Engineer: The target is aminoglycoside N(6')-acetyltransferase type 1 from the Terrabacteria group: MSIVKADASNLKEWVQLSAKLFTDESFDELYKAYADFLITQKEIGFLYRRNNRSVAFINVSIRHDYVNGTDTSPVVFIEALYVLPQYRQQGIARELLSQAEQFAKESGVAQLASDCLLQNTNSELFHKSCGFEEKERVICFVKNVNRGFGLSESDE

The starting design is an 85-residue minibinder: MSKEELKKAAKKLAKLAEYMEDNNMNEEERLKIAKKFMTFEEAKEILKYLQGIAQKSNSRKMARLLRYYKSLVHLYDKAEAAKKQ

Computed backbone of the complex, before any changes:
Amino acid sequence: MSIVKADASNLKEWVQLSAKLFTDESFDELYKAYADFLITQKEIGFLYRRNNRSVAFINVSIRHDYVNGTDTSPVVFIEALYVLPQYRQQGIARELLSQAEQFAKESGVAQLASDCLLQNTNSELFHKSCGFEEKERVICFVKNVNRGFGLSESDE
Amino acid sequence: MSKEELKKAAKKLAKLAEYMEDNNMNEEERLKIAKKFMTFEEAKEILKYLQGIAQKSNSRKMARLLRYYKSLVHLYDKAEAAKKQ
Repeated sequence: MSIVKADASNLKEWVQLSAKLFTDESFDELYKAYADFLITQKEIGFLYRRNNRSVAFINVSIRHDYVNGTDTSPVVFIEALYVLPQYRQQGIARELLSQAEQFAKESGVAQLASDCLLQNTNSELFHKSCGFEEKERVICFVKNVNRGFGLSESDE
Repeated sequence: MSKEELKKAAKKLAKLAEYMEDNNMNEEERLKIAKKFMTFEEAKEILKYLQGIAQKSNSRKMARLLRYYKSLVHLYDKAEAAKKQ
């Protein structure tokens, strides 16, 4: 199948992909954190596989604290979503989002939330272009997961 | 708060958020503990500091910390609004 859950057998691949997103942490730091996730299940990973390699991943968590834009608790939160550049625009992120929705249904939660899109806007350049104002800008996403799919999410 | 005070507060918050998560604390418990370490005004100042750092960083730890800290500031805000009622 195209999507597999992260586990001990694919932990290295999971960390390798994550390191391409989180460039300010060392491989060893990420490896430690991700190995701990397999024990604690604070974050659950799903890997998209193509031609015997992992080319994308999504990490999800169940959050009991307030998440911007949500009105139920707990919610499933998308902690990270990354697709290797050469595999983008092929519907892979949408398939990973469907997996997160399925996880939410299985966990008995009504909402899926994300704020990963800020990472794609080159926030340093954006901050400078807005001047010295301290206004926060947050892009928050919520999708209801009850009773069916209304999928129209795009990869970002 | 000074830059060094903000940095120290942010580190303490990271440990506190981990503790709260490990113990599956509800909103009331989280707020009660947070109030032992900072006021609402301090929490807002720390949030602003963390947002500035996060804009310059591709760190999983920082993204996670910012997400939990936003949630905490919301709890403070909710509690202050309730006092005015």

Where does it sit?

Analyst: Mostly its fourth helix and the preceding loop meet the target, along the F22 to E25 loop, helix residues L30 and Y34, strand residues F77, E79 and D115, and the stretches around K42 and D65. All structures and binding changes here are computed, with no measurement to confirm them.

Engineer: The first trial makes Q55N and R60K in the binder. Q55 has no steady contact. R60 lies against the target's F22, L30 and Y34, salt-bridges E43 and hydrogen-bonds to E25 through the backbone. Is this variant worth pursuing?

Analyst: No, it is predicted to bind worse, and its placement is uncertain. Lysine may fit there less well than arginine, but the changes can't be separated. The start remains the baseline, our best design so far.

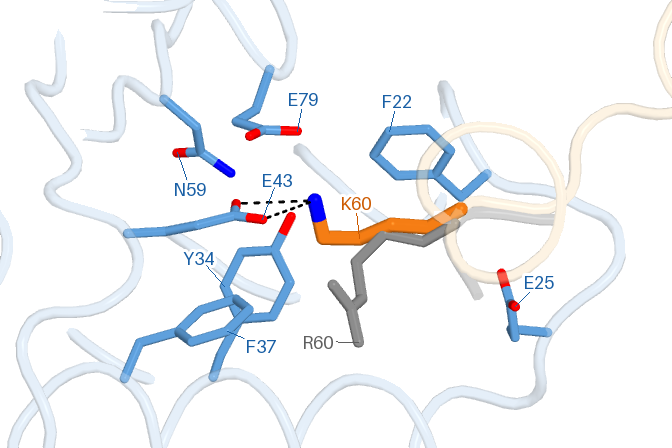
R60K near the target's F22, Y34 and E43, with the old side chain gray, the new one orange and target residues blue. Here and below, any dashes link polar atoms that lie close in one sampled model; only those that persist from model to model count as bonds in the text.

Engineer: Next are E21Y and E27H. E21, in the first helix, rests on the target's K42, and E27, in the second, grazes Y66. Say whether they raise predicted binding.

Analyst: They do, and both enter the baseline. Y21 brushes the target's I62 and D65, while H27 has no steady partner. Such light contacts explain little, though shedding negative charge may suit this acidic site.

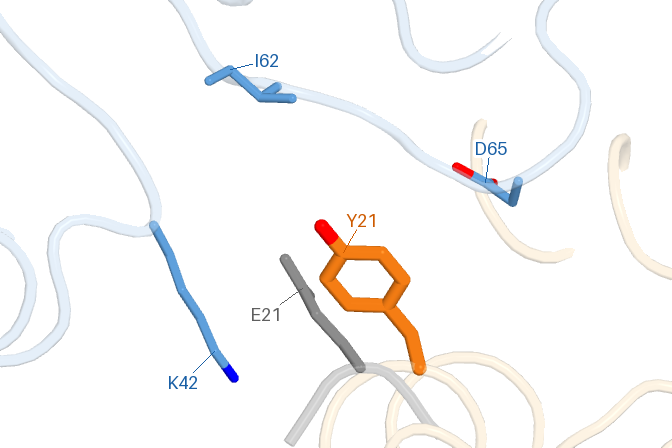
E21Y with the target's K42, I62 and D65.

Engineer: Loop residue N58 hydrogen-bonds to the target's T23 and pairs backbones with T23 and D24. Could N58G cost the binder some grip?

Analyst: Yes, the modelled grip loosens sharply, and no reliable pose emerges. Glycine removes the side chain and adds flexibility, which probably unsettles the backbone pairing.

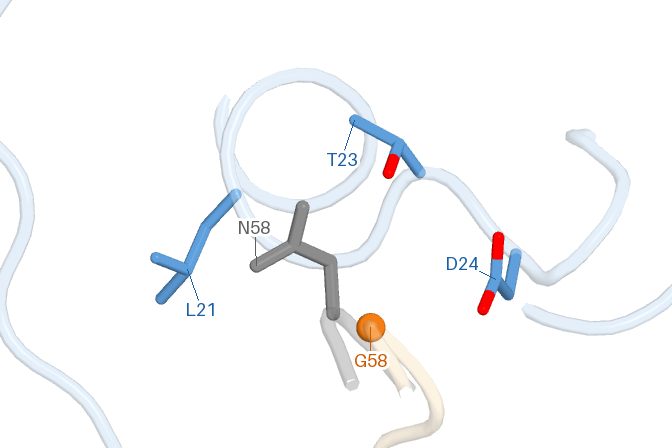
N58G with the target's L21, T23 and D24.

Engineer: Take S57N with K61R. S57 only skims the target's D24, and K61 skims E25 and E29. Would this count as affinity maturation?

Analyst: No, predicted affinity erodes. N57 still skims D24, and R61 settles against E25 with a backbone hydrogen bond. Farther off, the binder's K70 and H74 gain contacts, while S71 loses its hydrogen bond to the target's D65. No single cause stands out.

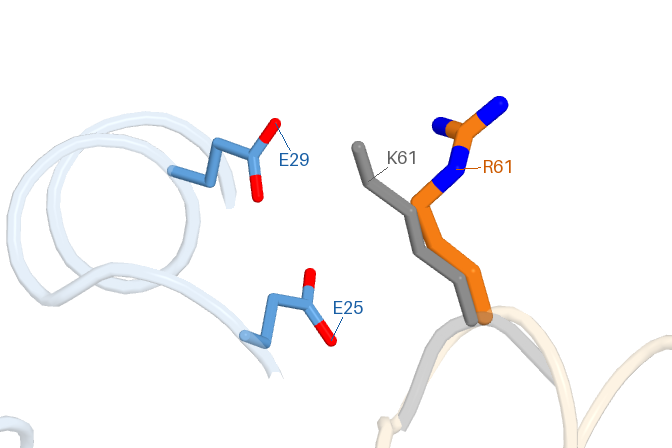
K61R with the target's E25 and E29.

Engineer: In this baseline, R60 touches the target's F22, salt-bridges E43 and has the backbone bond to E25. Is R60F worth pursuing?

Analyst: Yes, it is predicted to bind far better and becomes the baseline. F60 keeps the backbone bond and nestles among the target's F22, L30, Y34 and F37. Burying a ring in that hydrophobic pocket apparently outweighs the salt bridge. The binder's S59 also gains contacts with D24 and E25.

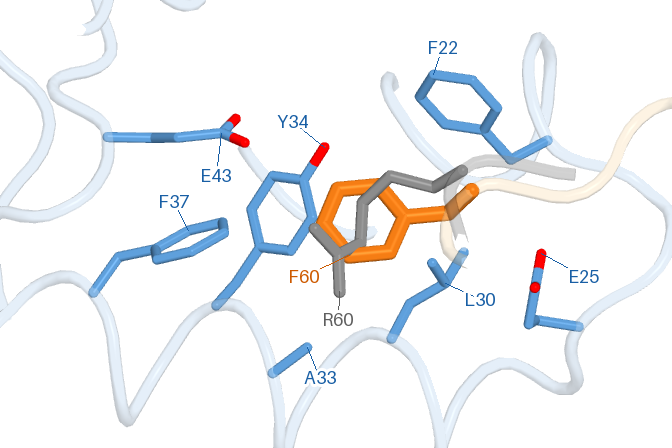
R60F among the target's F22, L30, Y34 and F37.

Engineer: Now N58H and S71Y. N58 holds the target's T23 and D24, while S71 hydrogen-bonds to D65 and the backbone of Y66. Say whether the pair raises binding.

Analyst: It doesn't; predicted binding drops steeply. H58 keeps the backbone pairing but loses the side-chain bond to T23. Y71 lies against D65 and Y66 but no longer bonds to D65. The binder's K70 and K78 lose contacts too. Either ring may be too bulky for a small polar residue's job.

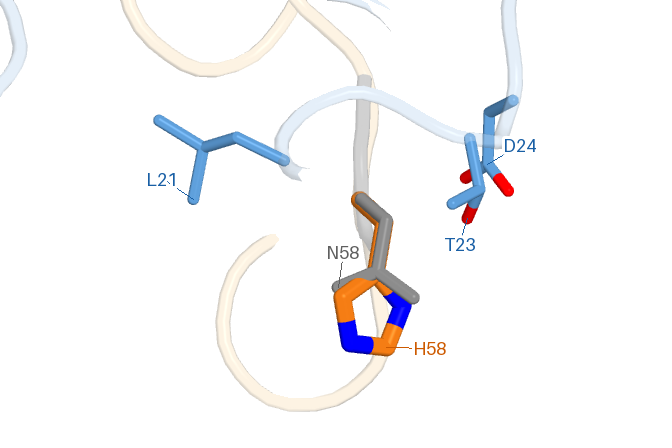
N58H with the target's L21, T23 and D24.

Engineer: K78, late in the fourth helix, leans on the target's Y66. Could K78V cost some grip?

Analyst: Yes, a great deal in the prediction. V78 finds no steady partner, and contacts around the first helix rearrange, breaking the salt bridge from the binder's D22 to K42. Valine is probably too short to reach Y66, and it favors helices less.

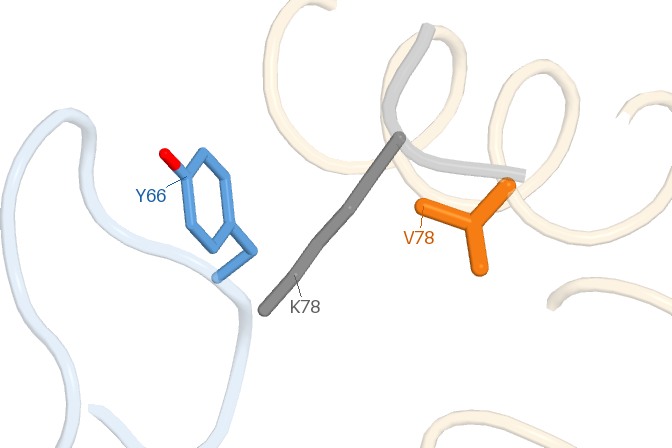
K78V with the target's Y66.

Engineer: Consider R67E with L75E. R67 salt-bridges the target's E79 and D115, lies against F77 and has a backbone bond to R63. L75 touches Y66. Would these mature affinity?

Analyst: No, computed affinity falls heavily, with no dependable pose. A glutamate facing E79 and D115 should be repelled, though losing leucine's contact with Y66 may contribute.

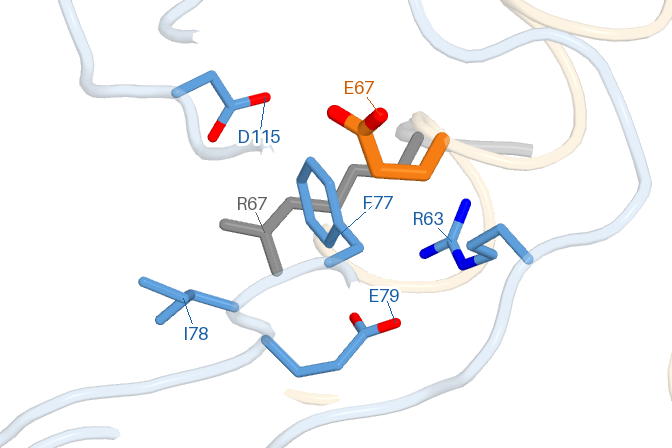
R67E with the target's R63, F77, E79 and D115.

Engineer: Q55, in the third helix, now touches the target's L117. Is Q55A worth pursuing?

Analyst: Not for binding, which is predicted to stay about the same. A55 makes no steady contact, so the glutamine's touch seems dispensable. The baseline keeps Q55.

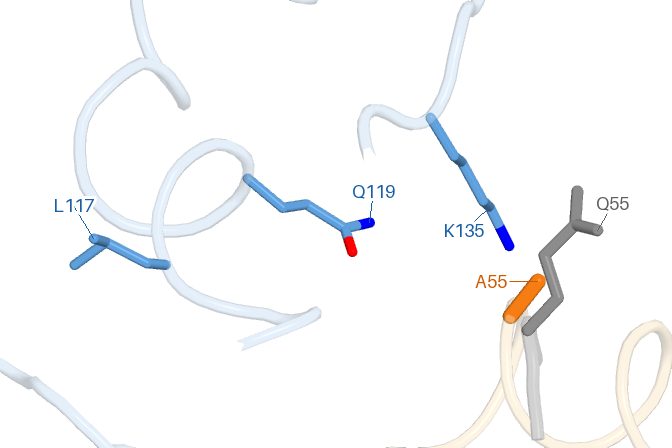
Q55A with the target's L117, Q119 and K135.

Engineer: Next come R30V and F60L. R30, in the second helix, rests against the target's D65, and F60 sits in the hydrophobic pocket. Say whether they raise binding.

Analyst: They don't; they lower it greatly in the model. V30 loses D65, and L60 keeps F22 and L30 but misses Y34 and F37. The first helix loses contacts as well. Leucine may underfill the pocket, but its share of the loss is unclear.

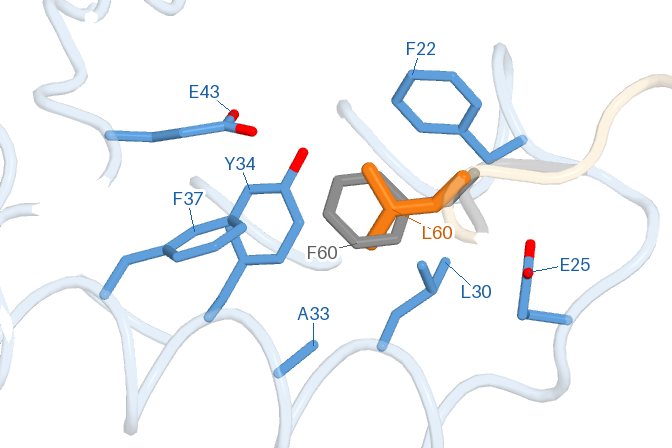
F60L among the target's F22, L30, Y34 and F37.

Engineer: K61R returns, with L66F. K61 has a backbone bond to the target's E25, and L66 has no steady contact. Could the pair cost some grip?

Analyst: No, the predicted grip tightens, and both join the baseline. R61 keeps that bond, F66 reaches the target's L117, and the binder's Y68 meets R63. The added hydrophobic contact is a plausible reason, but neither change is isolated.

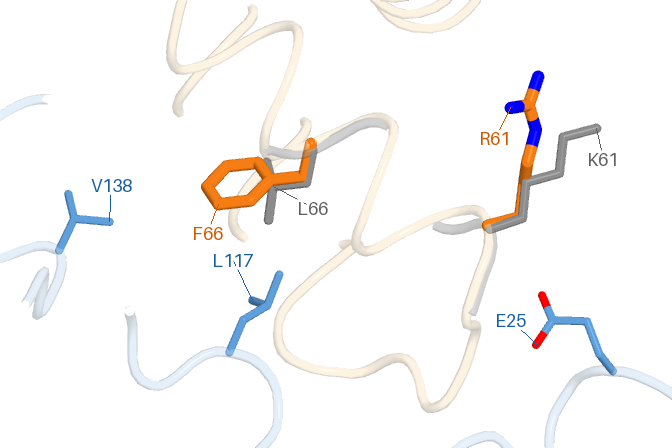
K61R and L66F with the target's E25, L117 and V138.

Engineer: R64 salt-bridges the target's E43 and E79 and lies against E79, while K70 pairs with D115. Would R64K with K70R mature affinity?

Analyst: No, modelled affinity declines. The salt bridges survive and R70 adds packing on D115, but K64 no longer nestles against E79, and the binder's Y68 leaves R63. Shape seems to matter beyond charge, at one position or both.

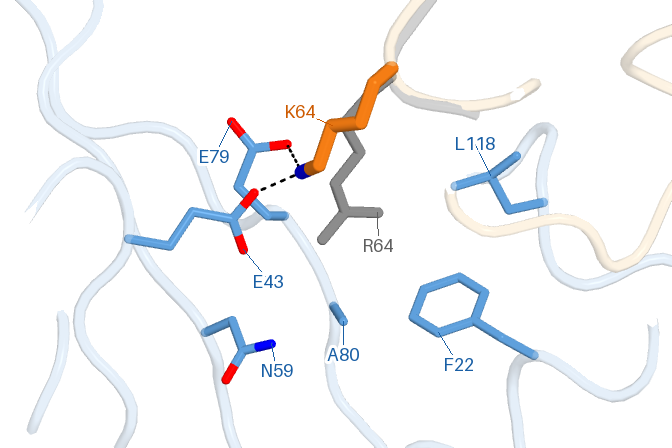
R64K with the target's F22, E43 and E79.

Engineer: Loop residue S57 now hydrogen-bonds to the target's D24. Is S57K worth pursuing?

Analyst: No, it is expected to bind worse. K57 only grazes D24 despite its opposite charge, and the binder's F66 and Y68 lose their contacts. Serine's short hydroxyl probably fits this spot better.

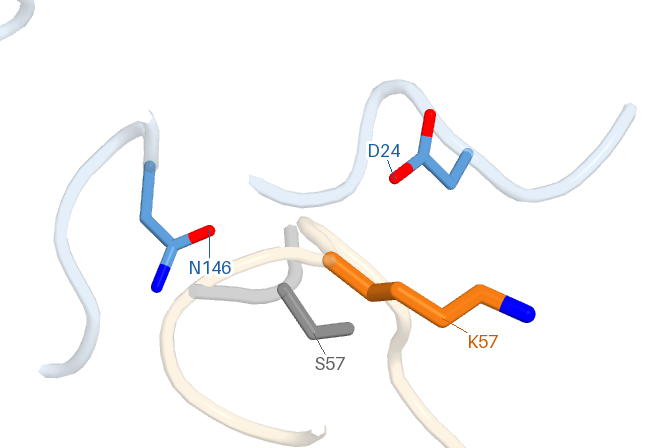
S57K with the target's D24 and N146.

Engineer: Then Y21A and S59R. Y21 now lies against the target's K42, R63 and D65, while S59 touches D24 and hydrogen-bonds to E25. Say whether they raise binding.

Analyst: They don't; predicted binding is far lower, and the pose is unresolved. Removing the ring or crowding the loop could each be responsible.

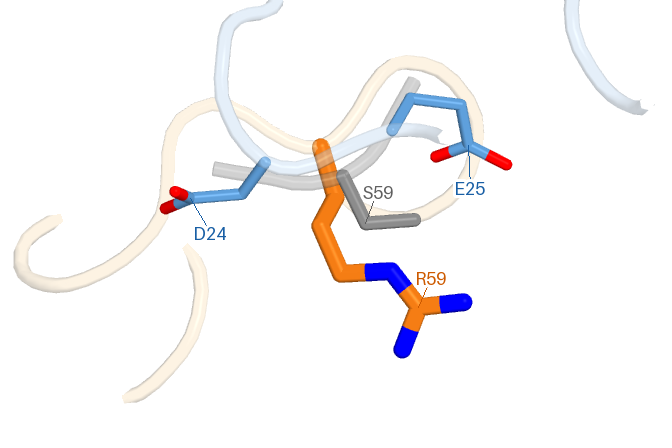
S59R with the target's D24 and E25.

Engineer: R30 still rests against the target's D65. Could R30G alone cost some grip?

Analyst: Yes, the computed grip loosens. G30 has no steady contact, the binder's Y21 leaves R63 and D65, and D22 loses K42. Those losses also appear in the R30V variant, suggesting that arginine helps position this end of the binder.

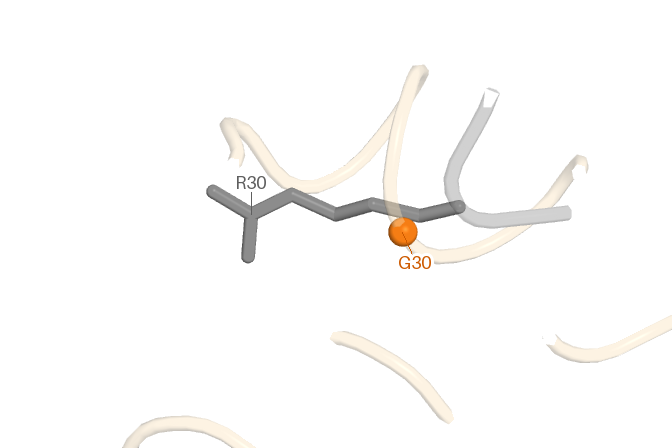
R30G, with the old binder laid onto the new pose and no target residue near enough to draw.

Engineer: R64 bridges the target's E43 and E79. Would R64F be an affinity-maturing change?

Analyst: No, predicted affinity erodes severely, and the binder has no trustworthy placement. Phenylalanine likely leaves those acids without their partner. The swap that suits position 60 meets different surroundings here.

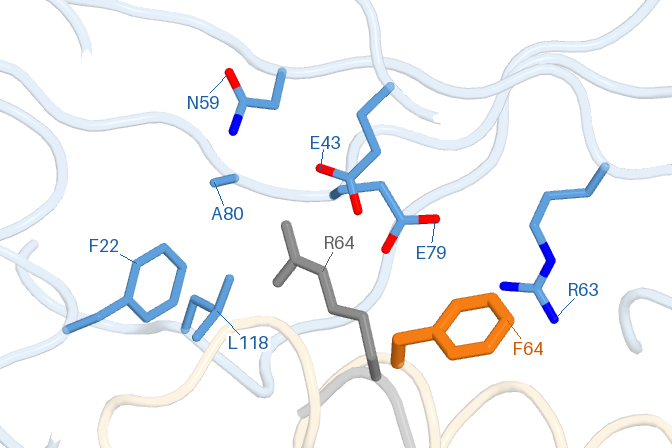
R64F laid onto the earlier design's pose, near the target's E43, R63 and E79.

Engineer: S59 touches the target's D24 and bonds to E25. Is S59H worth pursuing?

Analyst: No, it is predicted to bind far worse, without a settled pose. Together with the S59R variant, this suggests little room for a larger side chain.

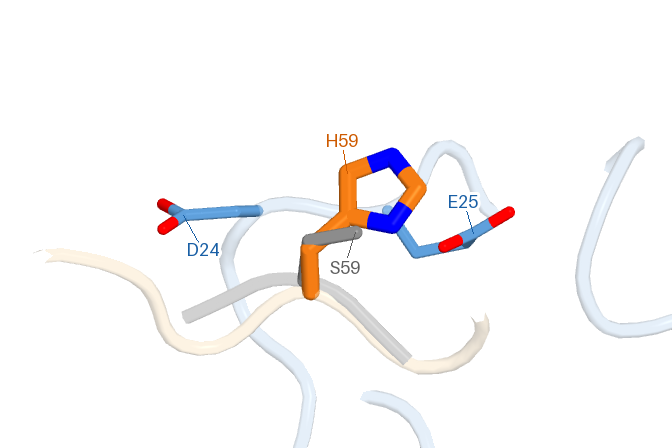
S59H with the target's D24 and E25.

Engineer: Y21 spans the target's K42, R63 and D65. Say whether Y21W raises binding.

Analyst: It doesn't; modelled binding falls sharply. W21 keeps only K42, and although the binder's H27 gains contacts with D65 and Y66, F66 loses L117. The larger ring may shift how the binder sits.

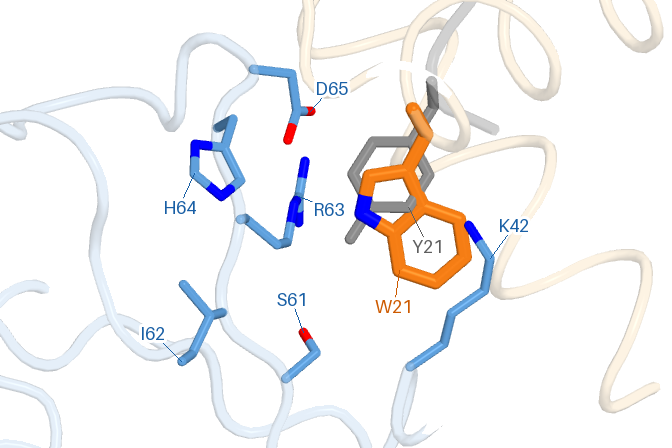
Y21W with the target's K42, R63 and D65.

Engineer: Which design comes out best?

Analyst: The one carrying E21Y, E27H, R60F, K61R and L66F, predicted to bind far better than the start, with a confidently modelled interface: MSKEELKKAAKKLAKLAEYMYDNNMNHEERLKIAKKFMTFEEAKEILKYLQGIAQKSNSFRMARLFRYYKSLVHLYDKAEAAKKQ

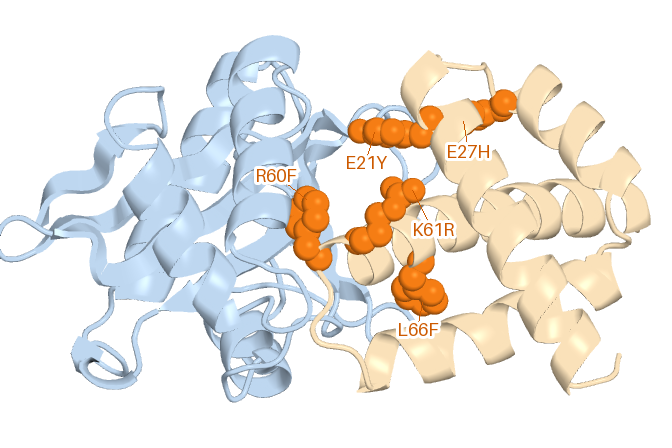
The final complex, with the target pale blue, the binder pale orange and side chains that differ from the start as orange spheres.

Engineer: So what does this target want from a binder?

Analyst: The predictions favor phenylalanine at binder position 60, filling the pocket of the target's F22, L30, A33, Y34 and F37. Just before it, they favor small polar residues, S57, N58 and S59, bonded to the target's T23 to E25. The acids E43, E79 and D115 call for positive partners, here the binder's R64, R67 and K70.

Around that core, they favor tyrosine at 21 and arginine at 30 near the target's D65, and a long side chain such as K78 against Y66. The binder's S71 and F66 look useful too, though neither is varied alone, while position 55 tolerates alanine. The predictions argue against bulk or glycine in the loop, tryptophan at 21, short replacements at 30 or 78, and uncharged or acidic residues facing the target's E43, E79 and D115.